Minibinder against a gammaproteobacterial HIT domain-containing protein

The starting design is a helical minibinder of 73 residues that rests mainly by its second and fourth helices on a HIT domain-containing protein from Gammaproteobacteria. The structures and outcomes described here are computed predictions, and none has been checked by experiment.

Target sequence: MDIILPDHRPEQLEKTFNAIYLYDHPLYSLMAEPTVLPWLLVIPKHPLTDPAYIEKLYGEIHRLIHALQQAGFGPHFNLAKLGNQNPHLHIHIIFRTEADEVWPNPVWCHEPLTRCHQMPLTFRKALGDYFS

Starting design: ETEEERRQPIPGIAAIPLSLAVWLEYKASGTGSPEEIFRREAAEIAASLVPRNRRIYQEFARPFAEILRRKAQ

Modelled complex:
């Protein structure tokens, strides 16, 4: 079962997901994995059992993806809700190319990925106007 | 962030299409060193950036070169 965090404070999210906080949105919080793969975590604020919320959330997710594609992250992405290891609800957005470290495999089938602490900075720069 | 920094391409993003282009060329040719080609072309991109963006880009570009080396082995 998916766990919804009641508190989306950045420090709590970073502790729970071991990732870097980026932005707040009315429907979700946004975080990034510090890897060379452009990898975002969307942290929903409500359960995925509500169809009205799901429609709004996934609409906003795809709007976000399109903005990132316009910023140059590339046409190919993975969008996935897993939760097999971390039960706190999160949705992955990962931009992929044939040159990436683990192509064509799902990123979860190969560990560890190369870390890149500049990736969150790149997302902040790409999305500054989007979330302003 | 200065006006000049904002006008330049997003630093890390430039490395992604470069690494893909280098990898695809290596797959087609089967020869050469994709790591060395990437490092050379990434250095040209870095030279066109203001110092802050250059540092950010270089931090990004380094692991891409090593990934290409491993993939080519």
């Amino acid at each position: 079962m998916d766990i919804i965090l009641p508190d989306h404070r950045p420090e709590q999210l970073e502790k729970t997901f071991n990732a870097i906080y980026l932005y707040d949105h009315p429907l979700y919080s946004l975080m990034a994995e510090p890897t060379v793969l452009p990898w975002l975590l969307v942290i929903p604020k409500h359960p995925l059992t509500d169809p009205a919320y799901i429609e709004k959330l996934y609409g906003e997710i795809h709007r976000l993806i399109h903005a990132l594609q316009q910023a140059g992250f590339g046409p190919h992405f993975n969008l996935a809700k897993l939760g097999n290891q971390n039960p706190h609800l999160h949705i992955h957005i990962i931009f992929r190319t044939e040159a990436d470290e683990v192509w064509p495999n799902p990123v979860w089938c190969h560990e560890p990925l190369t870390r890149c602490h500049q990736m969150p900075l790149t997302f902040r720069k790409a999305l500054g106007d989007y979330f302003s | 962030e200065t006006e000049e920094e904002r006008r330049q391409p997003i630093p890390g993003i430039a490395a992604i299409p470069l690494s893909l282009a280098v990898w695809l060329e290596y797959k087609a040719s089967g020869t050469g060193s994709p790591e060395e080609i990437f490092r050379r072309e990434a250095a040209e991109i870095a030279a066109s950036l203001v110092p802050r963006n250059r540092r950010i880009y270089q931090e990004f570009a380094r692991p891409f070169a090593e990934i290409l080396r491993r993939k080519a082995q």

From the binder's second helix, Ile13 lies against target Gly72, Phe73 and Thr122, while Leu20, Trp23 and Lys27 meet the target loop running from Thr97 to Glu101. From the fourth helix, Phe60 covers target Cys116, Gln118 and Met119, Pro63 and Ile67 touch target Val36, and Arg70 and Lys71 reach the same acidic loop. Binder Glu1 forms a salt bridge with target Lys125.

1. Leucine in place of Glu5, in the binder's first helix, gives a far poorer predicted binder. Glu5 only grazes target Lys125, and the mutant cannot be placed on the target with confidence. Removing a negative charge near that lysine may matter, but so faint a contact does not explain so large an effect.

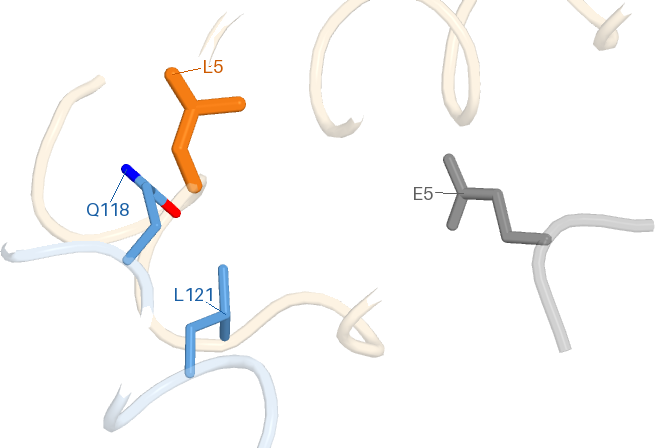
Leucine in place of Glu5, laid onto the earlier pose near target Gln118 and Leu121, with the old side chain gray, the new one orange and target residues blue. Dashes in these pictures mark polar contacts in a single prediction; some don't hold up in repeat predictions, and the text doesn't count them.

2. With tyrosine in place of Phe60 and glutamine in place of Phe64, both in the fourth helix, the mutant is predicted to bind far worse. Phe60 sits against target Cys116, Gln118 and Met119, and Phe64 brushes Val36; after the changes, no reliable pose emerges. Both add polar groups to a largely nonpolar face, where they may be buried without partners. Their separate effects are unknown.

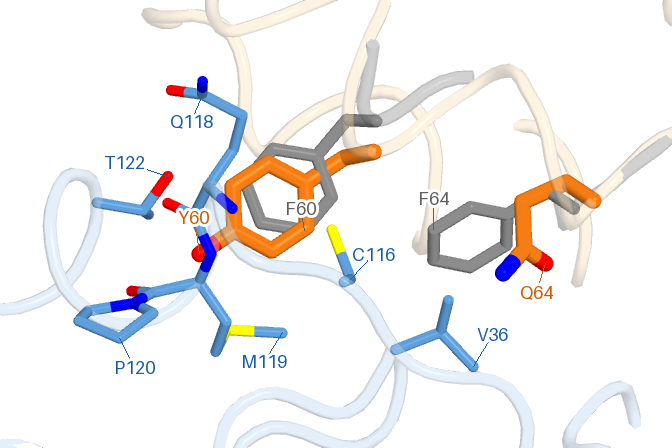
Tyrosine in place of Phe60 and glutamine in place of Phe64, laid onto the earlier pose by target Val36, Cys116, Gln118 and Met119.

3. Arginine in place of Ile13, in the second helix, makes a poorer predicted binder. Isoleucine fits against target Gly72, Phe73 and Thr122, whereas arginine keeps only Gly72, and binder Leu20 loses touch with target Glu98. This patch seems to suit a compact hydrophobic side chain better than a long charged one.

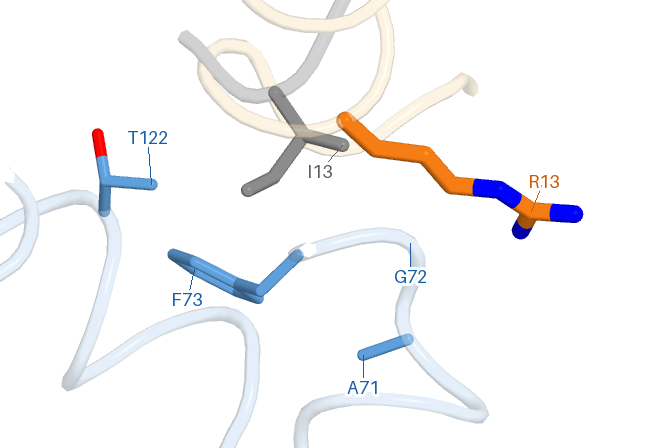
Arginine in place of Ile13, with target Ala71, Gly72, Phe73 and Thr122.

4. Histidine in place of Leu20 in the second helix, with leucine in place of Ile67 in the fourth, leaves predicted binding about the same. Histidine takes over the contacts with target Thr97 and Glu98, and leucine those with Val36 and Glu101. Both replacements are of roughly the original size, which probably preserves the fit. The starting design remains the best design so far.

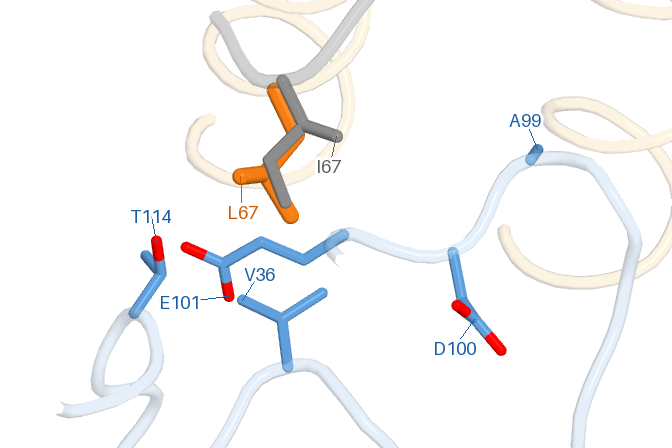
Leucine in place of Ile67, with target Val36, Ala99, Asp100, Glu101 and Thr114.

5. With aspartate in place of Ile67, the design is predicted to bind far worse. The isoleucine lies between target Val36 and Glu101, and the mutant has no dependable pose. A carboxylate here would face a nonpolar valine and the like charges of Asp100 and Glu101, so repulsion is a likely cause.

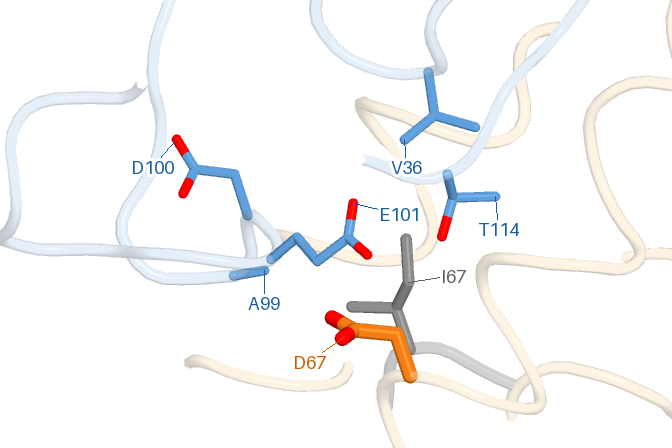
Aspartate in place of Ile67, laid onto the earlier pose near target Val36, Asp100 and Glu101.

6. Leucine in place of Ser19 and tyrosine in place of Leu20, neighbours in the second helix, yield a much poorer predicted binder. Ser19 just reaches target Ala99 and Leu20 rests on Thr97 and Glu98, but the mutant's placement is uncertain. Both side chains grow and may crowd the loop. The earlier histidine at position 20 suggests that a ring as such is acceptable.

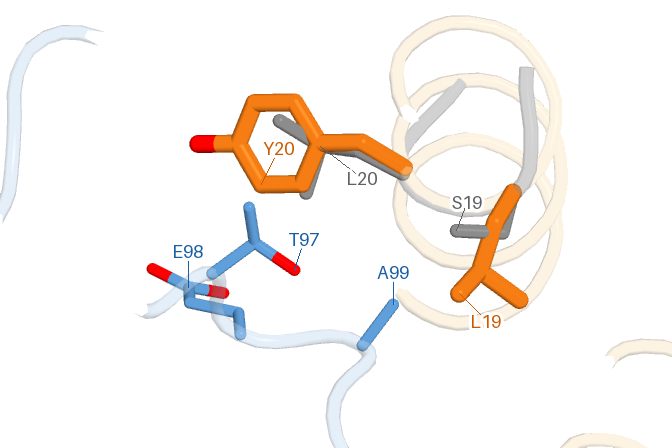
Leucine in place of Ser19 and tyrosine in place of Leu20, with target Thr97, Glu98 and Ala99.

7. The mutant with tryptophan in place of Ile67 is predicted to bind worse. Tryptophan keeps the contacts with target Val36 and Glu101 and extends to Leu37 and Asp100. Touching more of the target does not help here, perhaps because the large ring is awkward in a space that accepts isoleucine or leucine.

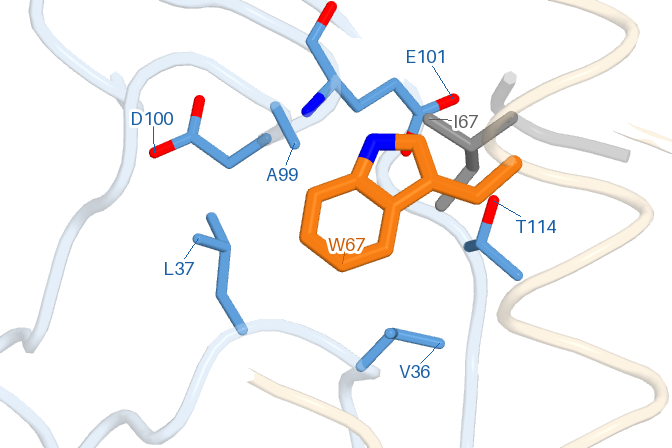
Tryptophan in place of Ile67, with target Val36, Leu37, Asp100 and Glu101.

8. Aspartate in place of Ile10, in the loop before the second helix, and arginine in place of Glu41, in the third helix, give a better predicted binder. Position 10 trades packing against target Thr122 and Ala126 for a salt bridge with Lys125. Position 41 makes no lasting target contact with either side chain. The new charge pair is a plausible reason, though the two changes are not tested apart. Both are carried forward in the best design so far.

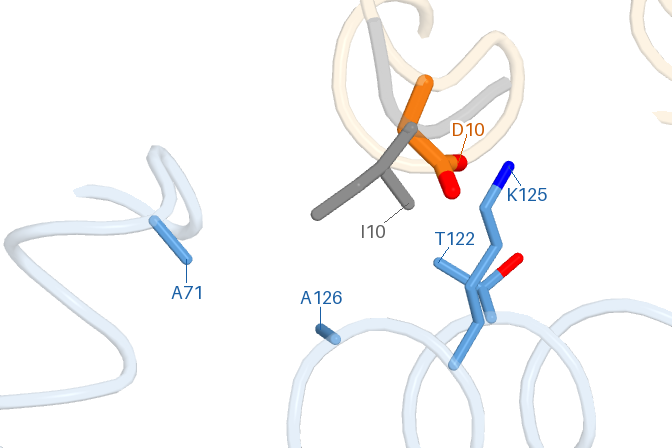
Aspartate in place of Ile10, with target Ala71, Thr122, Lys125 and Ala126.

9. Leucine in place of Lys71, near the end of the fourth helix, makes a far poorer predicted binder. The lysine hydrogen-bonds to the backbone of target Glu98 and Asp100 and leans on Ala99; leucine retains only the Ala99 contact. The amino group probably anchors the helix to the loop's carbonyl oxygens, which a hydrocarbon side chain cannot do.

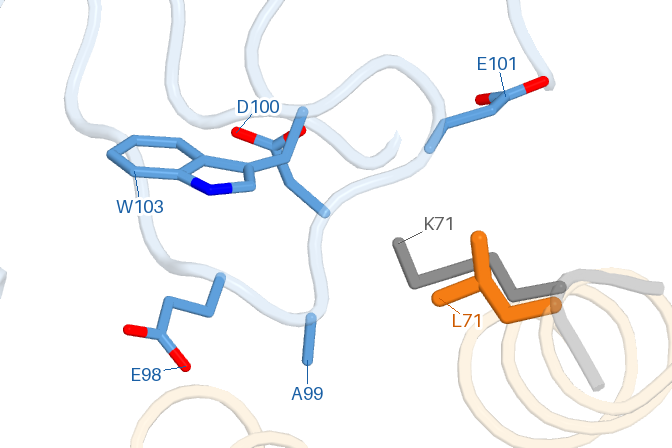
Leucine in place of Lys71, with target Glu98, Ala99, Asp100, Glu101 and Trp103.

10. With histidine in place of Trp23, in the second helix, the mutant is predicted to bind much worse. Histidine still touches target Glu98 and Ala99, as tryptophan does, but binder Leu20 slips off Glu98. The contacts alone scarcely account for the size of the drop. The broader tryptophan ring may cover the loop more fully or brace the binder's own helices.

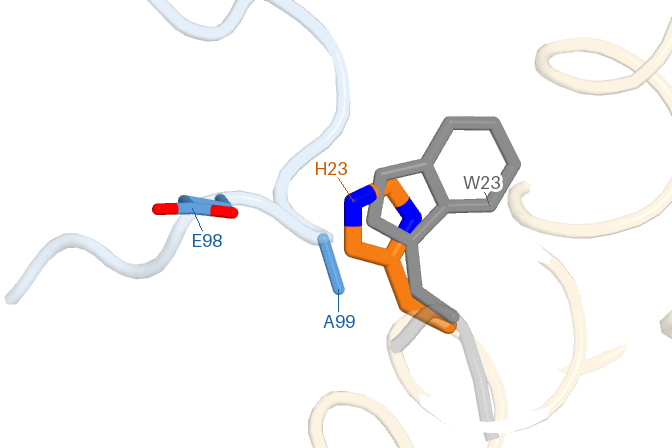
Histidine in place of Trp23, with target Glu98 and Ala99.

11. Glutamate in place of Asp10 gives a predicted binder about equal to the best design so far. Either acid pairs with target Lys125, suggesting that this loop position can accommodate the extra length. Asp10 stays.

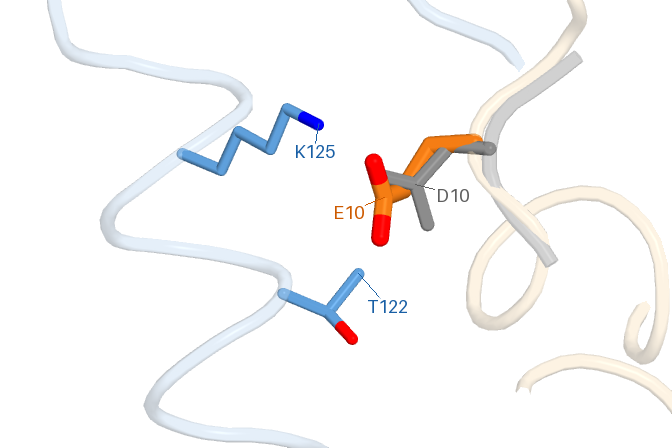
Glutamate in place of Asp10, with target Thr122 and Lys125.

12. Isoleucine in place of Glu1, at the binder's N-terminus, and lysine in place of Glu5 produce a poorer predicted binder. The salt bridge from position 1 to target Lys125 disappears, while position 5 has no persistent contact before or after. Losing that bridge and making the segment more positive near a target lysine could both contribute.

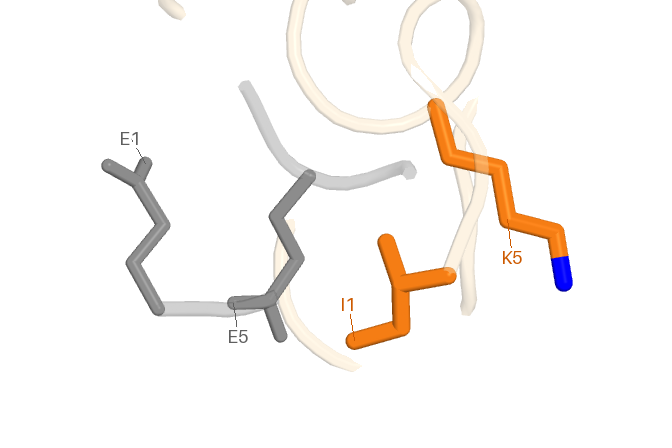
Isoleucine in place of Glu1 and lysine in place of Glu5, with the old binder laid onto the new pose and no target residue close enough to draw.

13. With aspartate in place of Glu1 and serine in place of Ile67, predicted binding is essentially unchanged. Aspartate keeps the salt bridge to target Lys125. Serine still touches Val36, adds Thr114, and hydrogen-bonds to Glu101 where isoleucine only packed. Around it, binder Pro63 moves from Val36 to Cys116, Phe64 meets Met119, Glu66 meets Thr114, and Trp23 loses its packing on Glu98. Position 67 apparently need not be hydrophobic, since a small neutral donor can suit the nearby acid. Neither change is kept.

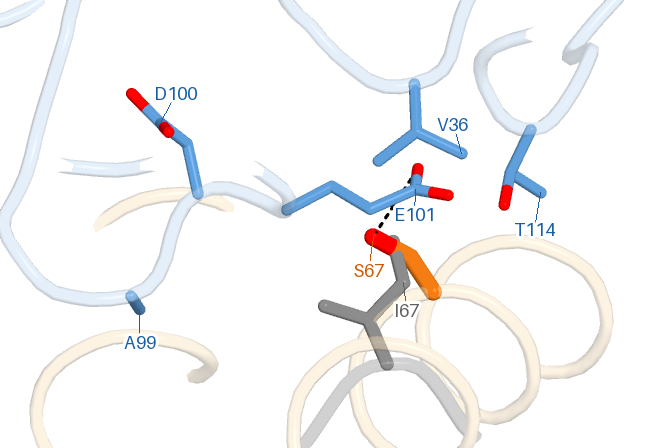
Serine in place of Ile67, with target Val36, Glu101 and Thr114.

14. Phenylalanine in place of Tyr57, in the fourth helix, is predicted to bind better. Neither residue makes sustained contact with the target, and the salt bridge from binder Asp10 to target Lys125 is lost, so the contacts do not explain the gain. Removing the hydroxyl may improve packing within the binder. This mutant becomes the best design so far.

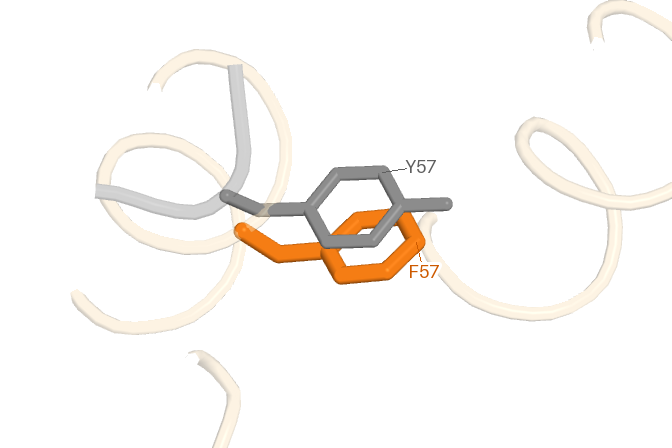
Phenylalanine in place of Tyr57, with no target residue close enough to draw.

15. Glutamine in place of Arg70, in the fourth helix, gives a poorer predicted binder. Arginine forms a salt bridge with target Glu101 and a hydrogen bond with Thr114, while the shorter, neutral glutamine holds neither. Binder Asp10 regains its bridge to Lys125, but this evidently does not compensate. Both reach and positive charge seem useful at position 70.

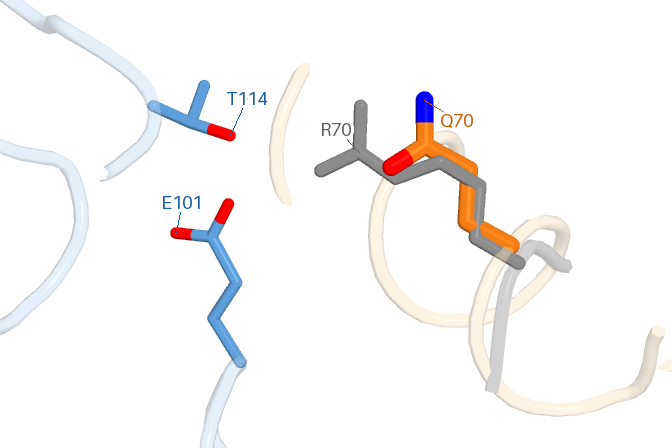
Glutamine in place of Arg70, with target Glu101 and Thr114.

16. With arginine in place of Pro17 in the second helix and leucine in place of Pro63 in the fourth, the mutant is predicted to bind better. Position 17 only skims target Gly72 either way. Pro63 touches Val36, whereas leucine spans Val36, Thr114 and Cys116. Elsewhere, binder Trp23 gains a hydrogen bond to the Glu98 backbone, Leu24 meets Glu98 and Ile56 meets Gln118, while Ile16 leaves Pro38 and Ile67 leaves Val36. Leucine may fill the site better, and replacing prolines may steady the helices, but neither change can be credited alone. Both are kept.

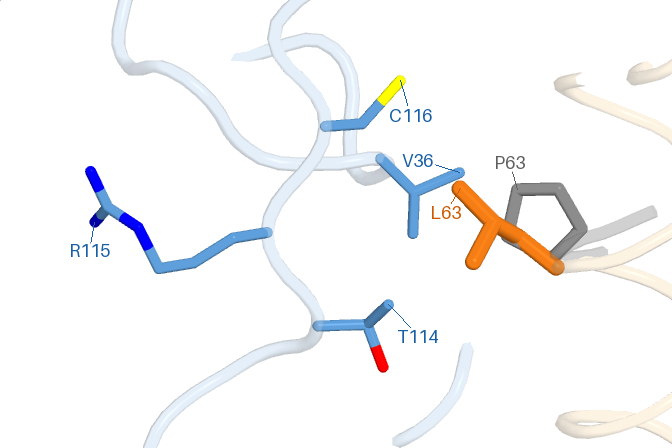
Leucine in place of Pro63, with target Val36, Thr114, Arg115 and Cys116.

That mutant is the best design overall. It carries Asp10, Arg17, Arg41, Phe57 and Leu63, has a confidently modelled interface, and is predicted to bind far better than the starting design.

Final design: ETEEERRQPDPGIAAIRLSLAVWLEYKASGTGSPEEIFRRRAAEIAASLVPRNRRIFQEFARLFAEILRRKAQ

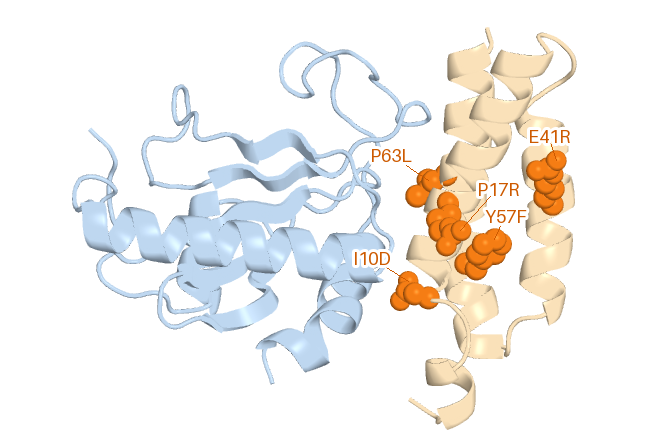
The final complex, with the target pale blue, the binder pale orange and the side chains that differ from the start as orange spheres.

The predictions favor a binder that meets the target's acidic Thr97–Glu101 loop with long, positive side chains: Lys71 for the backbone, Arg70 for Glu101 and, though never varied, Lys27 for Glu98. Trp23 supplies a broad ring against the same loop. They also favor nonpolar packing, with Ile13 at target Gly72 and Phe73, and Phe60, Leu63 and Phe64 across the surface formed by Val36, Cys116 and Met119. Phe57 is preferred despite making no steady target contact.

Near target Lys125, the predictions favor an acidic N-terminal segment, with glutamate or aspartate at position 1. Either acid serves at position 10, although its salt bridge is absent from the final design. Binder position 67 accepts isoleucine, leucine or serine, but not aspartate or tryptophan. Also best avoided are arginine at 13, histidine at 23, neutral replacements at 70 or 71, added bulk at 19 and 20 together, and added polarity at 60 and 64 together.